The target is a PAS domain S-box protein from Halomonas, possibly a single domain of it, and the binder is a 67-residue minibinder.

Target sequence: MARLQAGDARFRAMLEGLPNIAVQGYDRQRRVIFWNEESAKLYGYSEEQAKGRQLEELIIPEAMRSQLVSRHQAWVVEGKPIPAGELVLRHRSGVGVPVYSYHVMLGEASGNPVMFCVDVPLDRKPA

Starting binder: NEIEEKIEQLINILFSESYKEKAREMAREALKGEDETDEEILLELVKKNKKIGKIVFFILYLIFHFN

The predicted pose of the binder on its target:
């Protein structure tokens, strides 16, 4: 079988044992559709609190919102990837969260693209 | 192919350089006989190396569920 059943209880148990890497998935409208436990630890939102909310309203500082939305739209429409890089994102408390962020788009051919973000915490010393 | 390209992208993101070739080997093994690859094959990979195998399992989960 080329695909795994997402509802299988054994499969879900394996997902709970995933590595300590913060991973999120955002749909075409940047709404959260995947939010693992490491993301919850990193940003202070449980999966339940994050699910369905838009990326730019959740962990993106206000000053970066319009640029992020434009870059995501360019990726969805024009295939221009958002480059990996260092960012200071925002915890639920308002504290800055320095990360190196990677992005990969899945599902482009299906018409339901999902942008997955992988965030690696940086040394938290102020620049 | 597209699946292999996405696997490579995720390996490059999720593994430090020293682990990438082992991760590639495990992903190739899991995809051998693609219609025959299933939960049992993935679980065997995790048993061989819990850390690398779990990350490879996660990569394949994302690709086959979302791509």
């Amino acid at each position: 079988m080329a695909r795994l059943q997402a509802g299988d209880a054994r499969f879900r148990a394996m997902l709970e044992g995933l590595p300590n890497i913060a991973v999120q998935g955002y749909d075409r409208q940047r709404r959260v559709i995947f939010w693992n436990e490491e993301s919850a630890k990193l940003y202070g939102y449980s999966e339940e609190q994050a699910k369905g909310r838009q990326l730019e309203e959740l962990i993106i500082p206000e000053a970066m919102r319009s640029q992020l939305v434009s870059r995501h739209q360019a990726w969805v429409v024009e295939g221009k990837p958002i480059p990996a890089g260092e960012l200071v994102l925002r915890h639920r408390s308002g504290v800055g969260v320095p990360v190196y962020s990677y992005h990969v788009m899945l599902g482009e051919a299906s018409g339901n693209p999902v942008m997955f973000c992988v965030d690696v915490p940086l040394d938290r010393k102020p620049a | 192919n597209e699946i292999e390209e996405k696997i490579e992208q995720l390996i490059n993101i999720l593994f430090s350089e020293s682990y990438k070739e082992k991760a590639r080997e495990m992903a190739r093994e899991a995809l051998k006989g693609e219609d025959e690859t299933d939960e049992e094959i993935l679980l065997e990979l995790v048993k061989k190396n819990k850390k690398i195998g779990k990350i490879v399992f996660f990569i394949l989960y994302l690709i086959f569920h979302f791509n």

The target's site is largely hydrophobic, combining helix residues F11, M14 and L15, loop residues L18 and P19, and a strand surface that includes I33, F34, V104, L106 and F116. All structures and binding outcomes here are predicted by computer, not measured. Mutations always refer to the binder, and each mutant is built on and compared with the running best, initially the starting binder.

## Mutant 1

Problem: What does E39Y+H65K+F66Y do? Binder E39 sits near the target's like-charged D8, H65 touches target A6, and F66 packs against target I33, L106 and F116.

Solution: The mutant is expected to be a stronger binder and becomes the running best. Y39 packs against target R10, F11 and M14, K65 makes no lasting contact, and Y66 keeps the hydrophobic partners but loses a backbone hydrogen bond to target G107. The added packing may help, though no mutation is tested alone.

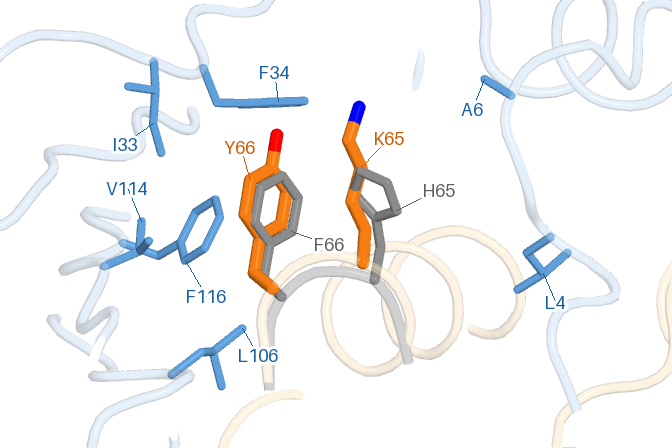
F66Y and H65K near target A6, I33, L106 and F116, with old side chains gray, new ones orange and target residues blue. In every panel, a dashed line is a polar contact in that particular model; the discussion ignores those that don't recur across predictions.

## Mutant 2

Problem: What follows from K6V+Q9R+Y66V? Binder K6 forms a salt bridge with target E108 and a hydrogen bond to the target's M105 backbone. Q9 grazes target V104, and Y66 covers target I33, L106 and F116.

Solution: The modelled interaction gets much weaker, with no reliable placement of the binder. Valine can supply neither lysine's charge nor tyrosine's broad ring, so either loss could matter.

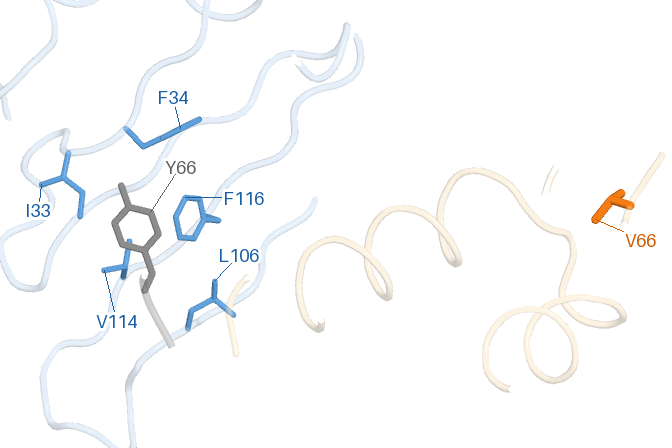
Y66V, laid onto the earlier pose, near target I33, L106 and F116.

## Mutant 3

Problem: How does E36F+Y39Q+F57I fare? Binder E36 has no regular partner, Y39 touches target R10, F11 and M14, and F57 touches target F11, M14 and L15.

Solution: Predicted binding is about the same, and the running best stays. Q39 keeps only target R10 and I57 only target F11. Binder L42 now reaches F11 and F36 brushes it, perhaps compensating.

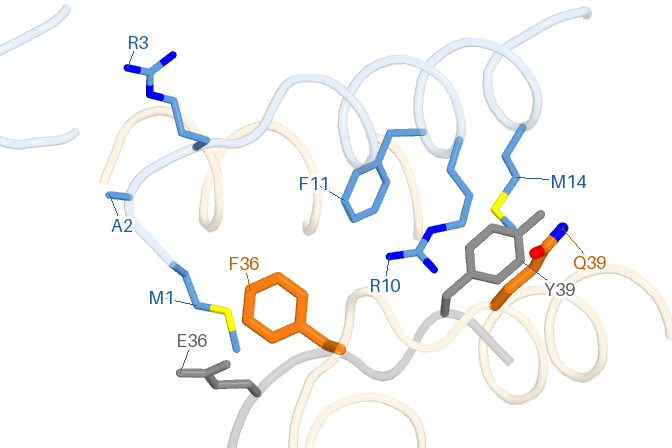
Y39Q and E36F near target R10, F11 and M14.

## Mutant 4

Problem: What about E36N+Y39D+L60T? Of the three binder residues, only Y39 engages the target, at R10, F11 and M14.

Solution: A much weaker binder is expected. The pose shifts, D39 forms salt bridges with target R3 and R10, and binder F58 loses target P19. N36 and T60 remain uninvolved. The new charge pairs apparently cannot make up for the disturbed packing.

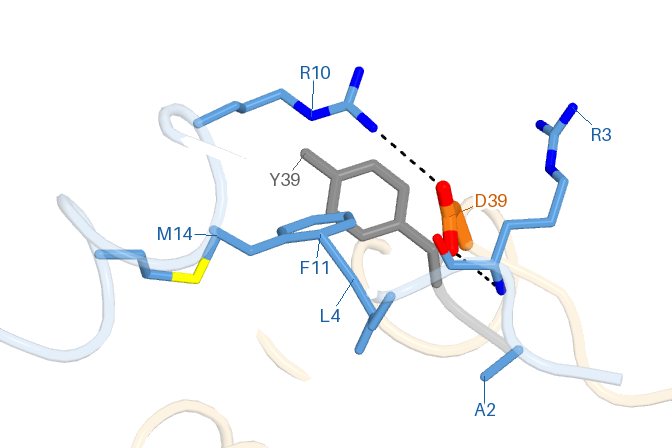
Y39D near target R3, R10, F11 and M14.

## Mutant 5

Problem: What does L14I+L43M+Y61F bring? Binder L14 lightly touches target I21 and V118, L43 grazes target M14, and Y61 rests on target F11 and L15.

Solution: The modelled interaction gets weaker. I14 loses target V118, while M43 packs against target M14 and F61 keeps both partners. Isoleucine's branching may fit poorly, but these small contact changes do not settle the cause.

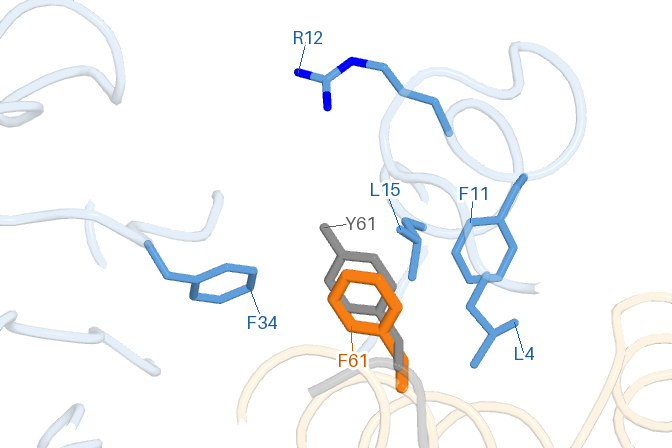
Y61F near target F11 and L15.

## Mutant 6

Problem: How does E36M+Y39D+Y66I compare? Binder E36 lacks a stable contact, Y39 meets target R10, F11 and M14, and Y66 meets target I33, L106 and F116.

Solution: This is expected to be a far weaker binder, and its position is uncertain. Two rings leave the interface together, and Y39D also appears in mutant 4, so Y66I cannot be singled out.

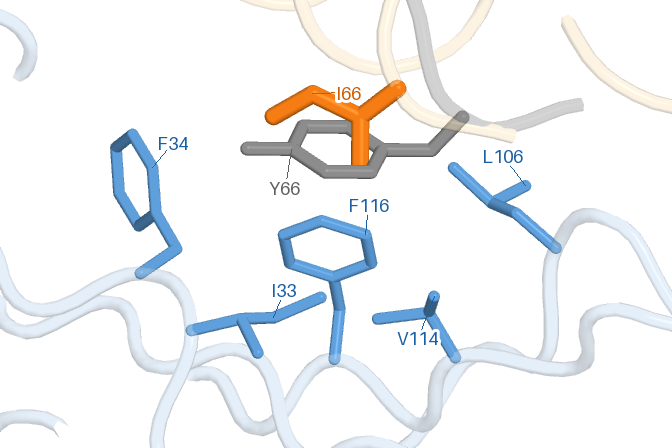
Y66I, laid onto the earlier pose, near target I33, L106 and F116.

## Mutant 7

Problem: What happens with T37F+E40W+K54F? Binder T37 has no consistent contact, E40 skims target R10, and K54 lies against target L18.

Solution: A weaker binder is expected. F37, W40 and F54 reach target L4, M1 and M14 respectively, while binder F58 trades target P19 for L15. The added bulk may disturb the fit around target L18 and P19.

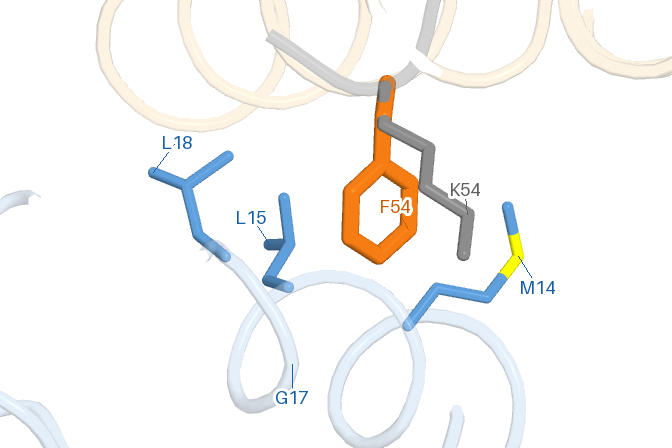
K54F near target M14, L15 and L18.

## Mutant 8

Problem: What is the effect of E36L+T37I? Both binder residues lie in a loop, without sustained target contact.

Solution: The modelled interaction is essentially unchanged, and neither mutation is kept. L36 touches target M1 and I37 target A2. Chain ends are often mobile, which may make such contacts worth little.

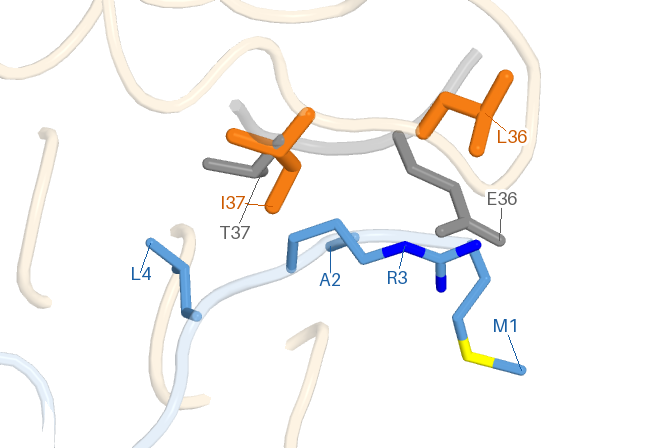
E36L and T37I near target M1 and A2.

## Mutant 9

Problem: Where does Y66D+N67V lead? Binder Y66 sits on target I33, L106 and F116, and N67 hydrogen-bonds to the target's G107 backbone.

Solution: The modelled interaction gets far weaker, and no dependable pose emerges. Aspartate would bring a charge onto a hydrophobic patch, a likely penalty, and valine may disturb the neighboring hydrogen bond.

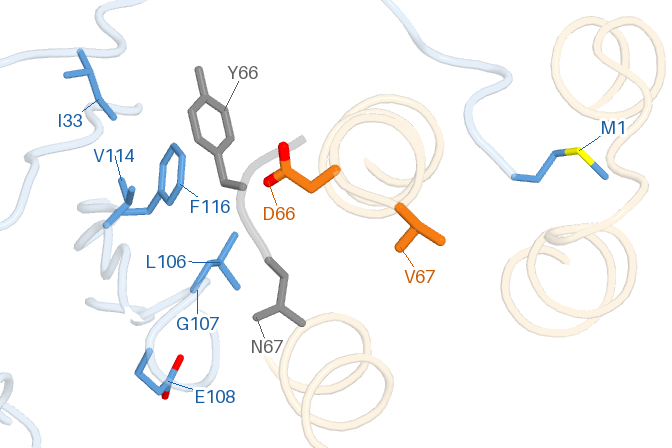
Y66D and N67V, laid onto the earlier pose, near target I33, L106, G107 and F116.

## Mutant 10

Problem: How does I13M+F58V+Y66W do? Binder I13 contacts target Y102 and V118, F58 contacts target L18, P19, V23 and F34, and Y66 contacts target I33, L106 and F116.

Solution: It is expected to be a much weaker binder, with no trustworthy pose. Valine may underfill the space at 58, or tryptophan may crowd that at 66.

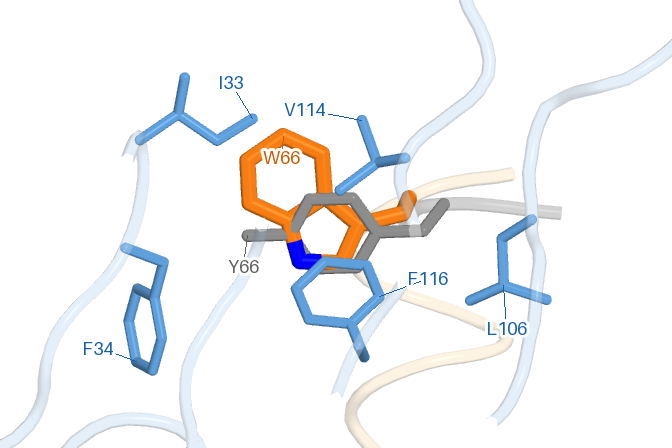
Y66W near target I33, L106 and F116.

## Mutant 11

Problem: What comes of E34W+D38K+F58I? Binder E34 and D38 hold no steady contacts, while F58 nestles among target L18, P19, V23 and F34.

Solution: The modelled interaction gets much weaker, leaving the binder's placement unclear. F58I is the likeliest cause, since it alone alters an established contact. Isoleucine is hydrophobic but lacks the ring's reach.

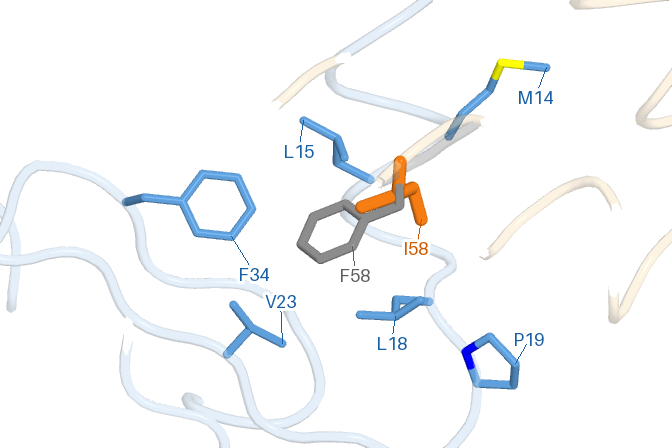
F58I near target L18, P19, V23 and F34.

## Mutant 12

Problem: What does E2H+V46M+Y66L do? Binder E2 lies near the target's like-charged E108, V46 touches target M14, and Y66 spans target I33, L106 and F116.

Solution: A far weaker binder is expected, and no convincing pose is found. Every replacement of Y66 so far accompanies a large loss, suggesting a need for a phenyl-sized ring, though other mutations are always present.

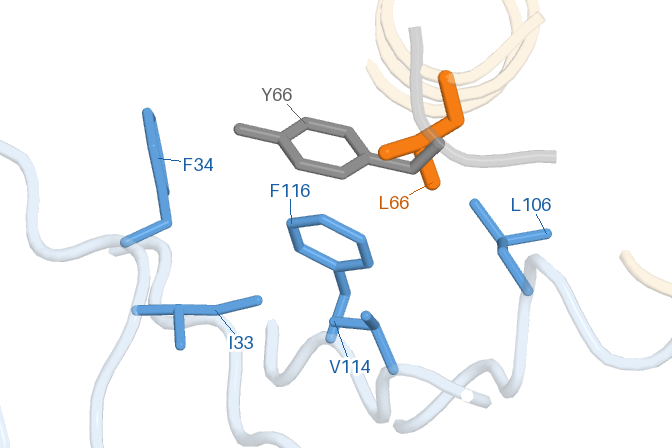
Y66L near target I33, L106 and F116.

## Mutant 13

Problem: How does E2D+F15V+L42F fare? Binder E2 is close to target E108, F15 has no regular partner, and L42 touches target L4.

Solution: The modelled interaction gets stronger, making this the running best. F42 packs against target M14, and neither D2 nor V15 holds a contact. Binder Q9 and D38 now pack on target V104 and F11 respectively. Better packing and reduced charge repulsion could both contribute.

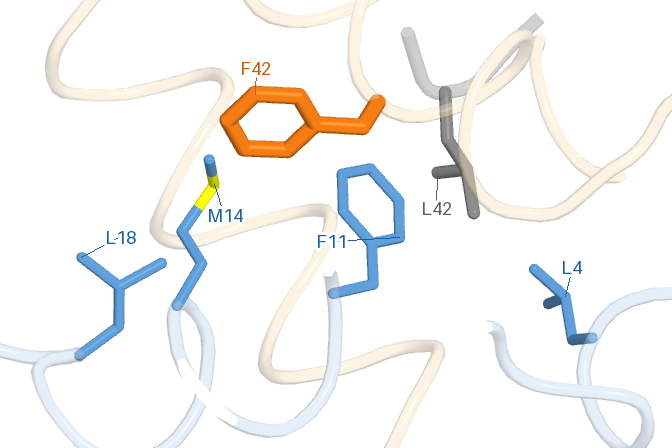
L42F near target L4, F11 and M14.

## Mutant 14

Problem: What about Y19D+F64K? Binder Y19 makes no lasting target contact, and F64 rests on target M1.

Solution: This mutant is expected to be a stronger binder and takes over as the running best. Neither new residue engages the target, so contacts do not explain the gain. Charged side chains may simply suit these positions better than exposed rings.

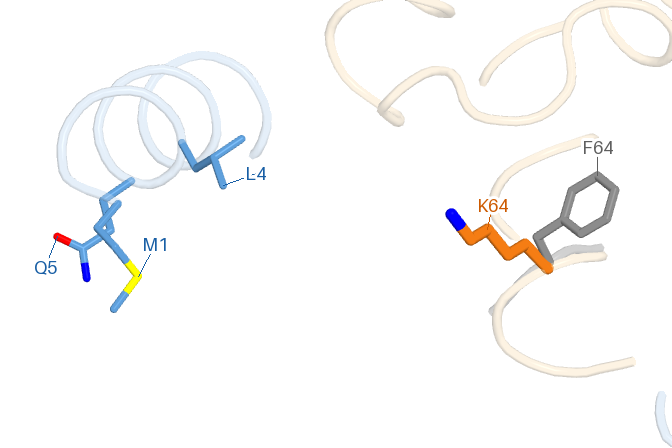
F64K near target M1, L4 and Q5.

## Mutant 15

Problem: What follows from L14I+Y39F? Binder L14 now packs against target V118, and Y39 against target F11.

Solution: The modelled interaction gets much weaker, with no reliable pose. L14I also appears in mutant 5, hinting that branching near the backbone fits poorly here. Losing the hydroxyl at 39 could also contribute.

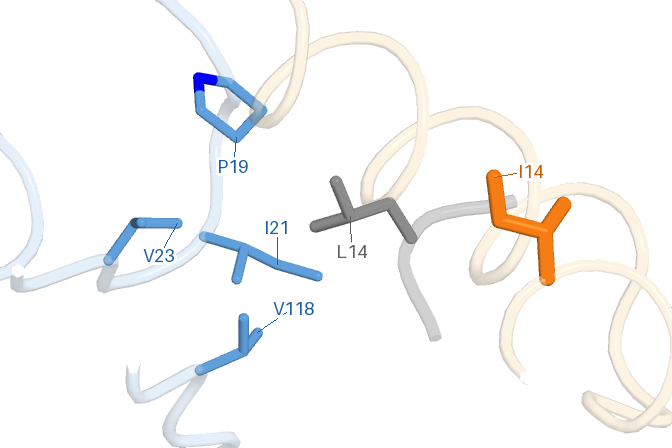
L14I, laid onto the earlier pose, near target I21 and V118.

## Mutant 16

Problem: How does S18K+G33N+Y39E compare? Binder S18 and G33 lack stable contacts, and Y39 touches target F11.

Solution: Predicted binding hardly changes, so the running best stands. E39 still packs against target F11, and K18 and N33 stay uninvolved. Binder Y66 loses its backbone hydrogen bond to target G107, which the running best has regained. As with mutant 3, position 39 seems not to need a ring.

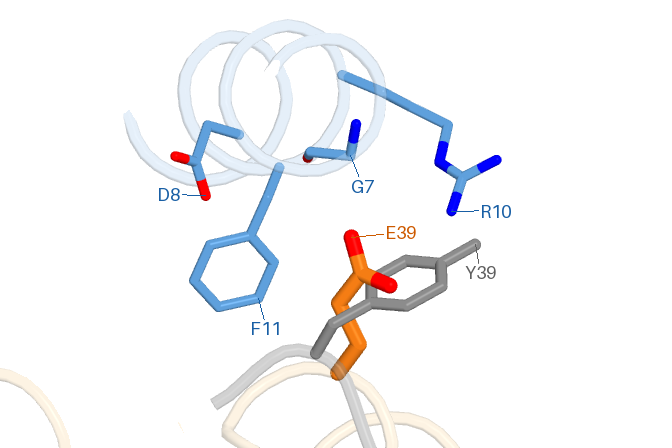
Y39E near target D8, R10 and F11.

## Mutant 17

Problem: What happens with L10Q+T37I+F58Y? Binder L10 lies on target V104, T37 has no regular partner, and F58 meets target L18, P19, V23 and F34.

Solution: A much weaker binder is expected, and its pose is uncertain. T37I is tolerated in mutant 8, so suspicion falls on the polar groups that Q10 and Y58 would bring to hydrophobic surfaces.

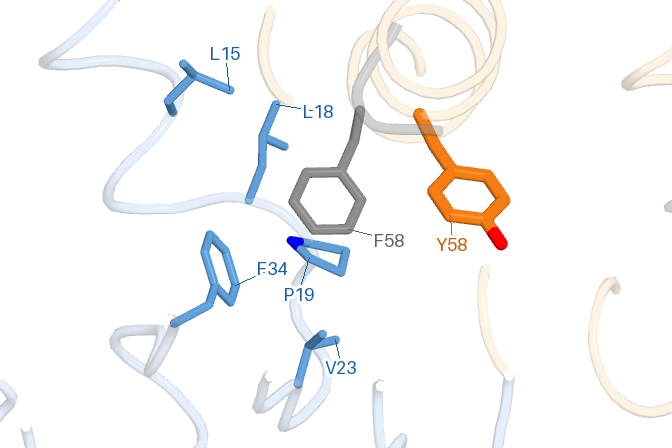
F58Y, laid onto the earlier pose, near target L18, P19, V23 and F34.

## Mutant 18

Problem: What does I13L+T37I+L62F bring? Binder I13 touches target Y102 and V118, T37 has no steady contact, and L62 touches target F116.

Solution: The modelled interaction gets far weaker. L13 loses target V118, I37 finds no partner, and F62 adds target F34 to F116. The lost contact or crowding by the new ring may be responsible.

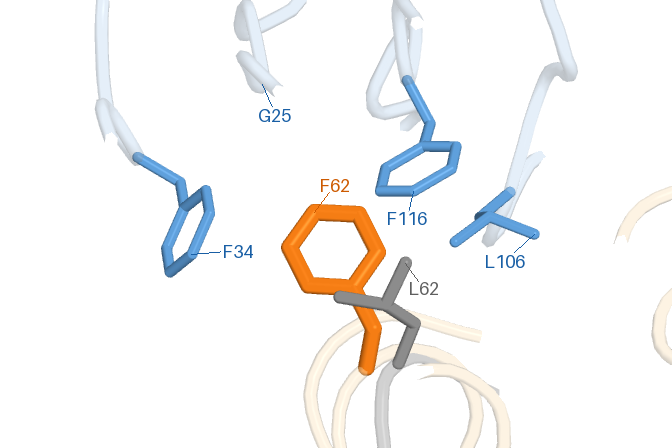
L62F near target F34 and F116.

## Mutant 19

Problem: How does Q9E+F57Y+F58Y do? Binder Q9 packs against target V104, F57 against target F11 and L15, and F58 against target L18, P19, V23 and F34.

Solution: It is expected to be a far weaker binder, with no dependable placement. All three mutations add polarity against hydrophobic partners, and F58Y, shared with mutant 17, may bury an unpaired hydroxyl.

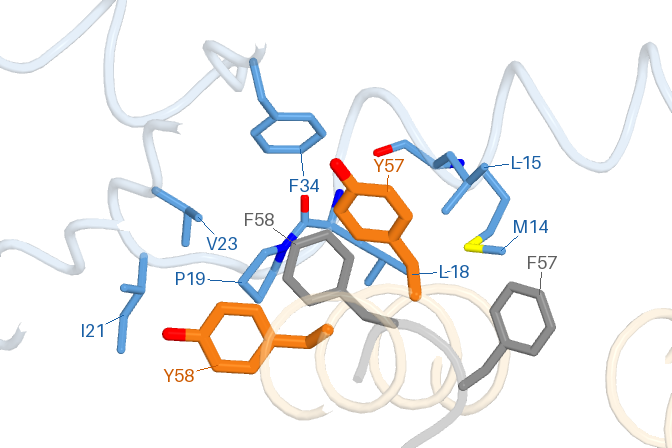
F58Y and F57Y, laid onto the earlier pose, near target L15, L18, P19 and F34.

## What the target wants

The best design overall is mutant 14, which carries E2D+F15V+Y19D+E39Y+L42F+F64K+H65K+F66Y. It has a confidently modelled interface and is expected to be a much stronger binder than the starting design.

Final binder: NDIEEKIEQLINILVSESDKEKAREMAREALKGEDETDYEIFLELVKKNKKIGKIVFFILYLIKKYN

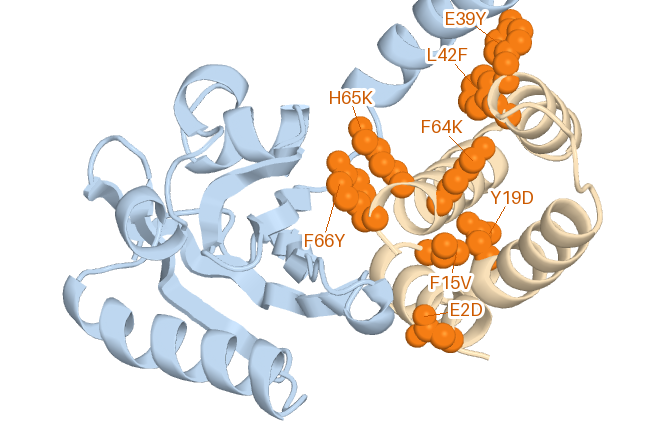
The final complex, with the target pale blue, the binder pale orange and side chains that differ from the start as orange spheres.

The predictions favor well-fitted rings on the binder's fourth helix: F58 among target L18, P19, V23 and F34, and tyrosine, or the original phenylalanine, at 66 over target I33, L106 and F116. Binder F42, F57 and Y61 cover the target helix bearing F11, M14 and L15, while L62 meets target F116.

On the first helix, they favor keeping aliphatic L10, I13 and L14 against target V104, Y102 and V118. Binder K6 and N67 add polar links to target E108 and the backbone of M105 and G107. Position 39 accepts tyrosine, glutamine or glutamate, and the peripheral positions 19, 64 and 65 accept charge.

The predictions argue against smaller or more polar residues at 58, aliphatic residues, aspartate or tryptophan at 66, isoleucine at 14 and aspartate at 39. Extra hydrophobic contacts with the target's N-terminus bring no predicted gain. Because every mutant combines mutations, each of these preferences remains an inference.